The surface covered by the binder, a nanobody, comprised an exposed β-strand and the neighbouring helices of coenzyme PQQ synthesis protein D (PqqD) from Pseudonocardiaceae. All structures and outcomes described here came from computational prediction, and none was confirmed by experiment.

Target sequence: MILRLHPEVSTVDTEEAMVLVDQRSGRSWQLNRTGAVLLRTMLAGHSTEEVANQLSHWCAVPRDQAVADVDELINRLRVAGLLTRA

Starting nanobody sequence: QVQLVESGGGLVQAGGSLRLSCAASRRLFGADYMAWFRQAPGKEREFVAKINWKDGSTTYGDSVKGRFTISRDNAEYLVYLQMDSLKPEDTAVYYCAAIQIIKPGHIQIIVSYWGQGTQVTVSS

Co-folded model of the target and the binder:
């Protein structure tokens, strides 16, 4: 499954964060470095399983916890209308 | 859609007072705090004050501490900024913001909503 940002969402990247600006509502969403890397990896076409494994190794957490954390990130962004499926 | 609307700005003489209000057009789910920022011409946006929505604790920028007071109406994400002992350097557009912080594990998400701002001008 390929995820895409909604066309009216813009991004600003820094070394330590990613800011998503929803042009439709004027809301902004700031992800810390961990969230930014995971989102970029998913937008580059990697599976949520690959992203969860990355988080699990990177943060030394159980894989089932990493899966839940990645799913919450995606679900919050999807419910907010920032992500679409390709 | 959710909008934050600031009001109460205007022209005031140095040493005077103003009270700013910020209201949401609808309830903001999950906000952790509300805050005021300001931006003077040619400068970056500066933090002024914030109030934690749950416990009411407040934090102020150094330049306004002791002169400004942030307060809230618990029911509607309604926040006020009482500005006393105003100085010409307080002249700026004042912006209200509502902030939600979400931390699934090691991921941090900060969601912010911003108003369009209200002008405060302090004459000498």
């Amino acid at each position: 499954m390929i995820l895409r940002l909604h066309p009216e969402v813009s991004t600003v990247d820094t070394e330590e964060a990613m800011v998503l600006v929803d042009q439709r509502s004027g809301r902004s969403w700031q992800l810390n470095r961990t969230g930014a890397v995971l989102l970029r990896t998913m937008l580059a076409g990697h599976s949520t399983e690959e992203v969860a494994n990355q988080l699990s190794h990177w943060c030394a957490v159980p894989r089932d916890q990493a899966v839940a954390d990645v799913d919450e990130l995606i679900n919050r962004l999807r419910v907010a209308g920032l992500l679409t499926r390709a | 859609q959710v909008q934050l609307v600031e009001s109460g700005g205007g022209l005031v003489q140095a040493g005077g007072s103003l009270r700013l209000s910020c209201a949401a057009s609808r309830r903001l789910f999950g906000a952790d705090y509300m805050a005021w920022f300001r931006q003077a011409p040619g400068k970056e946006r500066e933090f002024v004050a914030k109030i934690n929505w749950k416990d009411g604790s407040t934090t102020y920028g150094d330049s306004v501490k002791g002169r400004f007071t942030i307060s809230r109406d618990n029911a509607e994400y309604l926040v006020y900024l009482q500005m006393d002992s105003l100085k010409p350097e307080d002249t700026a557009v004042y912006y209200c913001a509502a902030i939600q912080i979400i931390k699934p594990g090691h991921i941090q998400i900060i969601v912010s909503y911003w108003g369009q701002g209200t002008q405060v001008t302090v004459s000498s």

Residues were numbered sequentially along each chain, not by an antibody scheme. In the starting model, binder residues 108–113 of the CDR3 loop ran alongside target residues Arg27–Asn32, while residues 102–107 reached the helices. Each trial applied one or more swaps to the parent, meaning the best design up to that point.

## Trial 1: position 111

The predicted binding outcome for V111D, relative to the parent, was a large loss. Binder Val111 had rested against target Trp29, whereas the aspartate variant could not be placed with confidence. A charged carboxylate was probably a poor partner for the largely nonpolar indole ring.

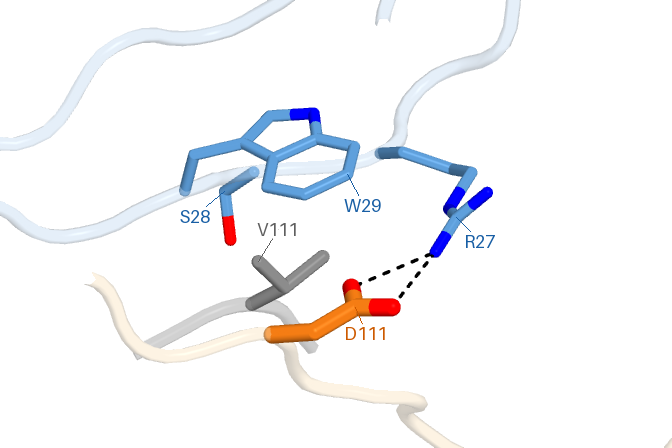
V111D near target Arg27, Ser28 and Trp29, with the old side chain in gray, the new one in orange and target residues in blue. In every panel, a dashed line is a polar contact in that particular model; a bond that most other predictions lack is treated as absent in the text.

## Trial 2: position 109

Against the target, the I109F variant was predicted to perform far worse than the parent. Binder Ile109 had nestled among target Trp29, Leu31 and Leu73, and no reliable complex emerged with phenylalanine. Both residues are hydrophobic, so the likely difficulty was the size and shape of the ring.

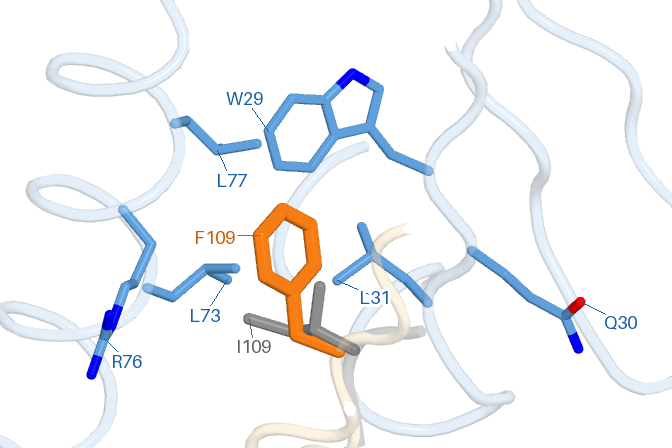
I109F with target Trp29, Leu31 and Leu73.

## Trial 3: position 112

S112F was flagged for a possible affinity gain in the model. Phenylalanine kept the backbone hydrogen bond to target Ser28 and gave up the serine's additional bond, while binder Trp114, a framework residue, formed a new one to Ser28. That rearrangement may have supplied the benefit. S112F was carried forward.

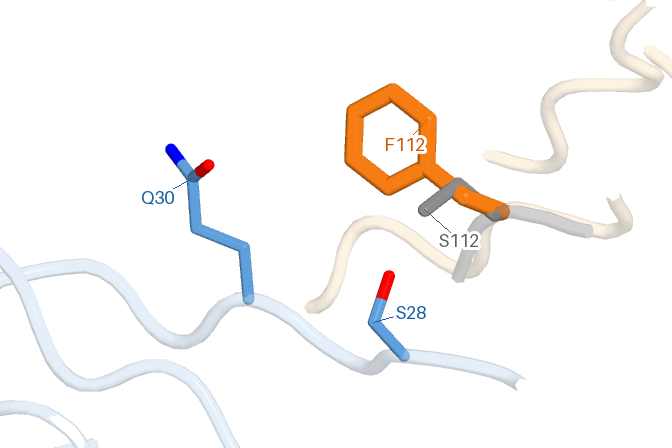
S112F with target Ser28 and Gln30.

## Trial 4: position 111

For V111L, the computed outcome was a loss against the parent. Leucine still met target Trp29, so the contacts alone did not explain the decline. Valine's compact, β-branched shape, which suits strands, may have fitted better.

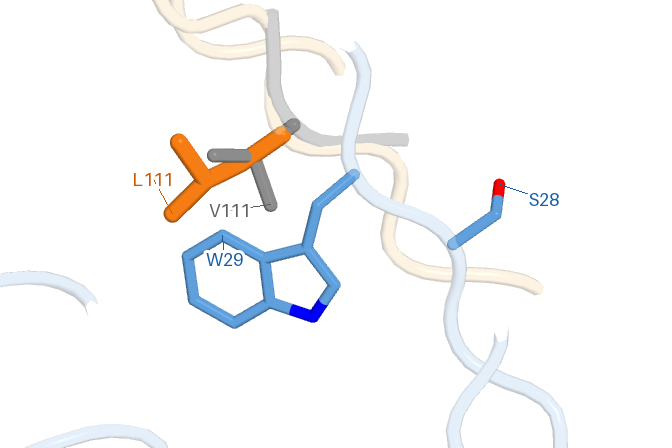
V111L with target Ser28 and Trp29.

## Trial 5: positions 105, 108 and 110

The G105D+Q108R+I110F variant was expected to perform far worse than the parent, and its placement was uncertain. Binder Gly105 had grazed target Asp69, while Gln108 and Ile110 had made backbone hydrogen bonds to target Asn32 and Gln30, respectively. An aspartate near Asp69 might have been repelled, but the swaps could not be judged separately.

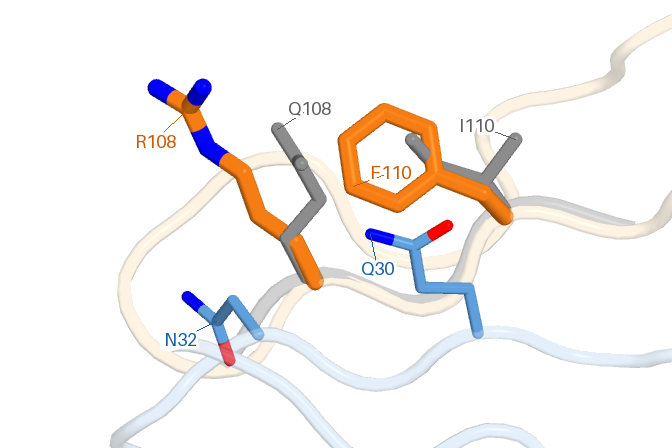
Q108R and I110F with target Gln30 and Asn32.

## Trial 6: positions 105, 107 and 112

The prediction flagged G105N+I107E+F112S for a large affinity loss and gave no dependable pose. Binder Ile107 had lain against target Gly35, Leu38, Asp69 and Leu73, where glutamate would bring a negative charge among leucines and beside another acid. That was one plausible cause, although the variant also replaced Gly105 and undid the favourable swap at position 112.

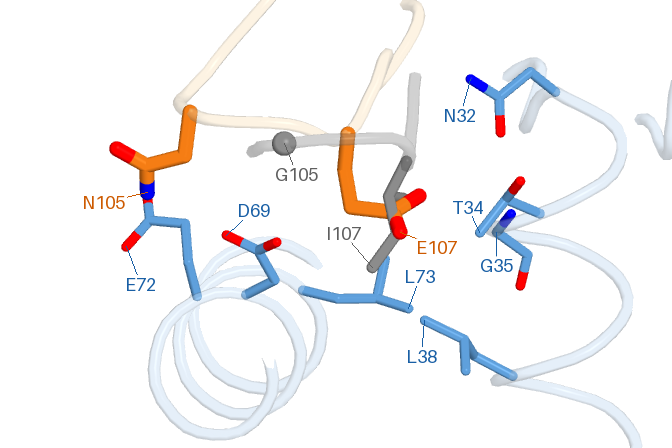
I107E and G105N with target Gly35, Leu38, Asp69 and Leu73.

## Trial 7: positions 108, 110 and 111

The modelled binding outcome for Q108Y+I110G+V111T was a large loss, with no convincing complex. These binder positions had engaged target Asn32, Gln30 and Trp29, respectively. Glycine may have loosened the paired strand, and threonine would have set a hydroxyl against Trp29, but neither these effects nor that of tyrosine was isolated.

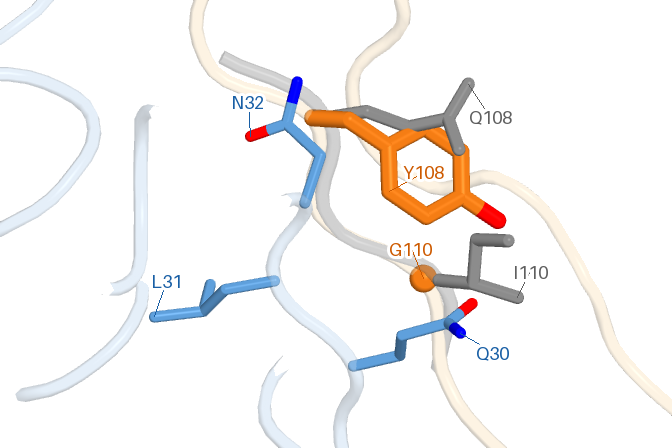
Q108Y and I110G with target Gln30, Leu31 and Asn32.

## Trial 8: position 104

The P104R variant was predicted to perform on par with the parent. Binder Pro104 had touched target Asp69 and Glu72; arginine retained only Glu72, and binder Ile109 lost contact with target Leu31. Despite the acidic neighbours, no salt bridge appeared, and the parent was kept.

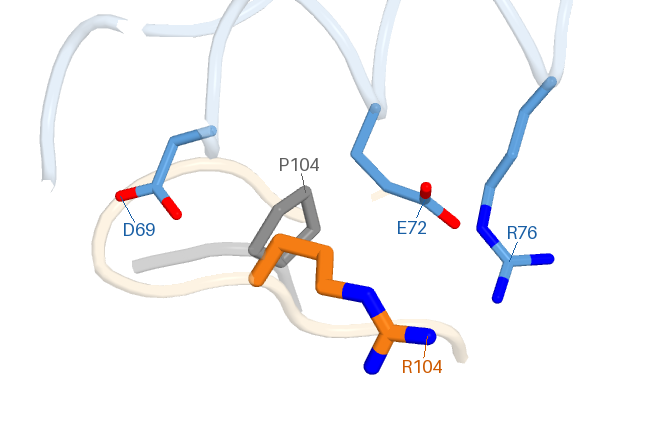
P104R with target Asp69, Glu72 and Arg76.

## Trial 9: positions 104, 106 and 110

P104Y+H106K+I110Q was flagged for a possible gain in computed affinity. Binder Tyr104 kept proline's contacts with target Asp69 and Glu72, extended to Leu73 and Arg76, and hydrogen-bonded to Arg76. Binder Lys106 preserved histidine's backbone bond to target Asn32 and its contact with Cys59, and also reached Val61. Gln110 maintained the backbone pairing with target Gln30.

Elsewhere, binder Phe112 settled against target Ser28, while Ile109 lost contact with Leu31. Broader coverage of the helical surface plausibly explained the gain, though no single swap could be credited. All three were carried forward.

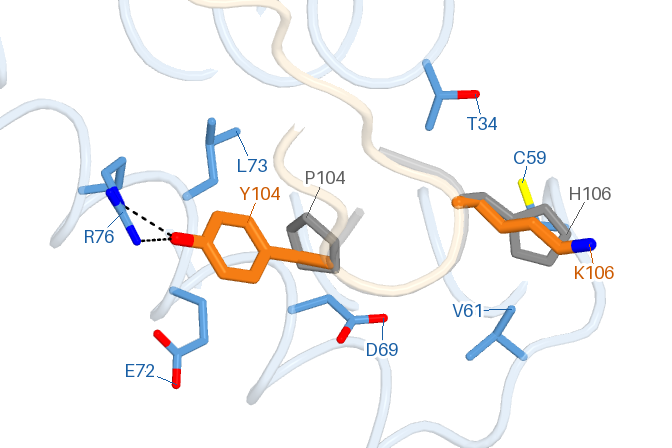
H106K and P104Y with target Cys59, Val61, Asp69, Glu72, Leu73 and Arg76.

## Trial 10: position 109

Relative to the new parent, the predicted outcome for I109R was a large loss. Binder Ile109 had lain against target Trp29 and Leu73, and the arginine variant found no well-defined binding mode. As with phenylalanine, the side chain was probably too large, here with the added cost of burying a charge.

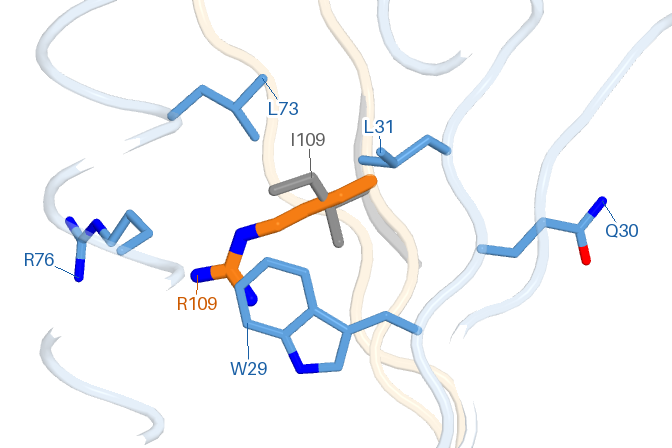
I109R with target Trp29, Leu31, Leu73 and Arg76.

## Trial 11: position 112

Against the target, F112K was computed to perform worse than the parent. Lysine kept the backbone bond to target Ser28, but the phenylalanine's packing there disappeared, as did the bond from binder Trp114. Serine had lacked the same features, suggesting that the ring helped to seat this end of the strand.

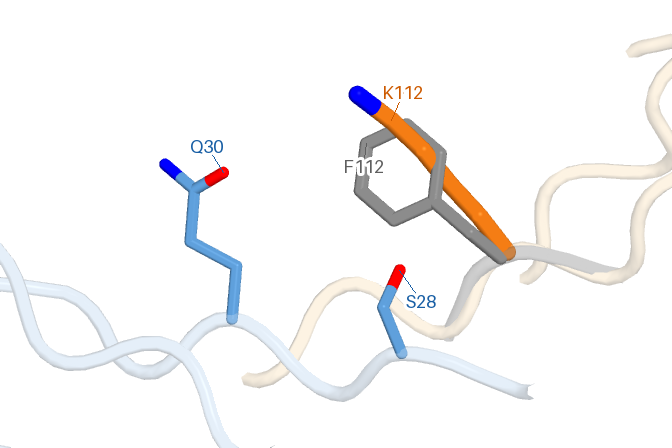
F112K with target Ser28 and Gln30.

## Trial 12: position 112

The model flagged F112P for a large affinity loss. Proline only brushed target Ser28, and both the backbone bond and the bond from binder Trp114 vanished, although Ile109 regained target Leu31. Proline has no amide hydrogen to donate, so disrupted strand pairing probably explained why it fared worse than lysine.

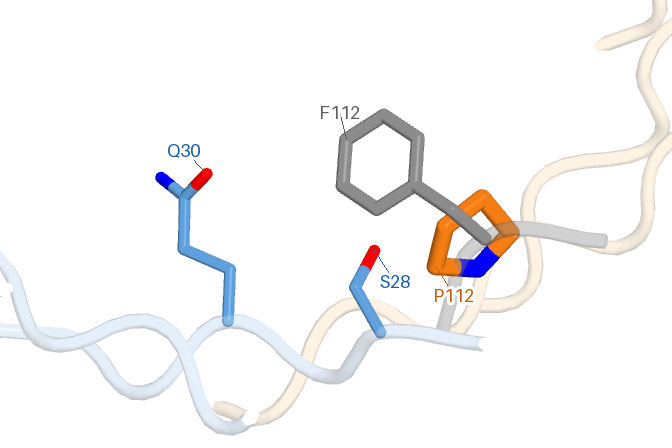
F112P with target Ser28 and Gln30.

## Trial 13: positions 106, 108 and 110

The expected binding outcome for K106T+Q108I+Q110E was a wash, and the parent was kept. Binder Thr106 retained target Cys59 but not Val61, and Ile108 lay against Asn32 as glutamine had. The hydrogen bonds to target Asn32 and Gln30 all survived. Because they used the binder's backbone, they could apparently accommodate quite different side chains.

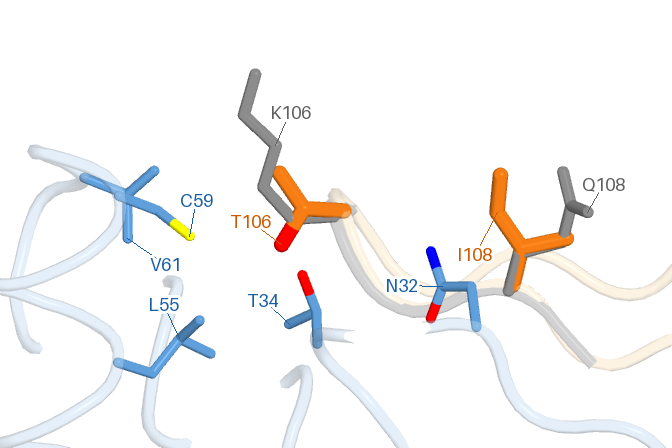
K106T and Q108I with target Asn32, Cys59 and Val61.

## Trial 14: positions 105, 106 and 108

The G105P+K106T+Q108I variant was predicted to perform far worse than the parent. Thr106 and Ile108 made the same contacts as in trial 13, but Pro105 met target Gln65 instead of skimming Asp69. Binder Tyr104 lost its packing against target Leu73 and Arg76, and Phe112 its packing against Ser28. Rigid proline was the likeliest cause, perhaps by reshaping the loop, although the two trials also differed at position 110.

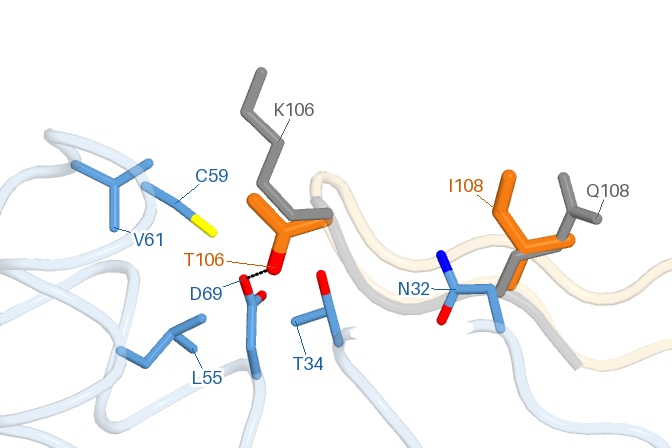
K106T and Q108I with target Asn32, Cys59, Val61 and Asp69.

## Trial 15: positions 104, 107 and 109

Y104G+I107L+I109F was flagged for a large loss of predicted affinity, with no trustworthy pose. Glycine removed the ring that had spanned target Asp69 to Arg76, and leucine altered the shape presented to Gly35 and Leu38. I109F had been damaging alone in an earlier parent and may have sufficed here, leaving the other swaps unresolved.

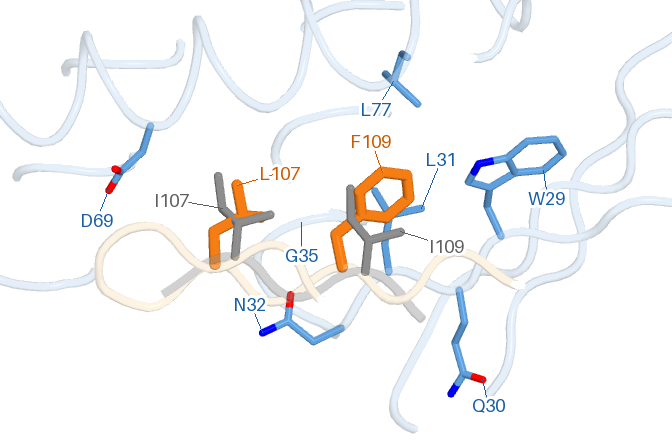
I107L and I109F with target Trp29, Leu31, Gly35 and Asp69.

## Trial 16: positions 109, 110 and 113

For I109Y+Q110G+Y113F, the computed outcome was a large loss, and the complex could not be modelled confidently. The swaps put another bulky residue beside target Trp29 and Leu73, placed glycine opposite Gln30, and removed the hydroxyl from binder Tyr113, which had leaned on target Arg27. Crowding at position 109 would fit the earlier results, but the contributions were inseparable.

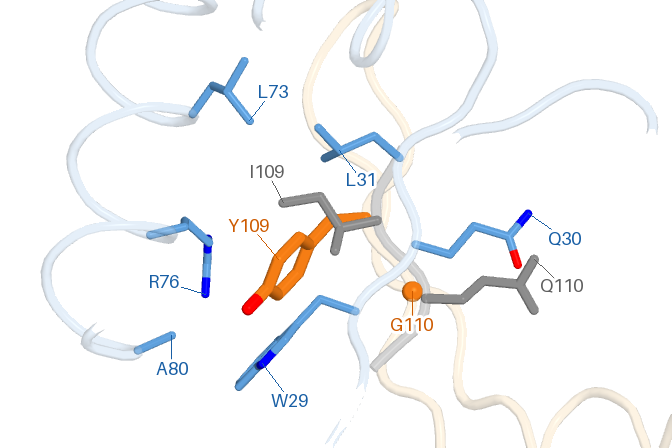
I109Y and Q110G with target Trp29, Gln30, Leu31 and Leu73.

## Resulting design and target preferences

The best design came from trial 9 and carried P104Y+H106K+I110Q+S112F. It was predicted to bind far better than the starting nanobody, with a confidently modelled interface.

Final nanobody sequence: QVQLVESGGGLVQAGGSLRLSCAASRRLFGADYMAWFRQAPGKEREFVAKINWKDGSTTYGDSVKGRFTISRDNAEYLVYLQMDSLKPEDTAVYYCAAIQIIKYGKIQIQVFYWGQGTQVTVSS

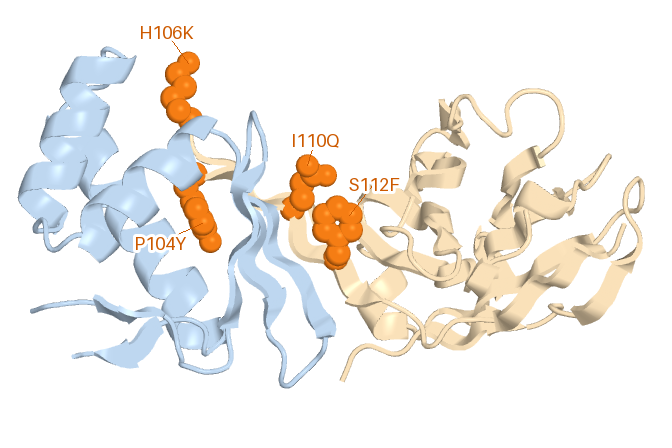
The whole final complex, with the target in pale blue, the binder in pale orange and the side chains that differ from the start as orange spheres.

The predictions favoured a CDR3 that paired through its backbone with target Ser28, Gln30 and Asn32 and presented compact, branched hydrophobic side chains to the adjoining surface. These were Ile109 against target Trp29 and Leu73, Val111 against Trp29 and, on evidence from combined swaps only, Ile107 near Leu38 and Leu73. Phenylalanine was preferred at binder position 112, beside Ser28. Tyr104, reaching target Arg76, was favoured together with Lys106 and Gln110, although positions 106, 108 and 110 accepted some variation. Binder Ile102 and Tyr113 completed the interface at target Arg76 and Arg27, but their individual importance was untested.

The predictions argued against extra bulk or charge at binder positions 109 and 111, and against lysine or especially proline at 112. More tentatively, since these swaps occurred only in combination, they favoured keeping glycine at 105, avoiding an acid at 107 and keeping glycine out of the paired strand at 110.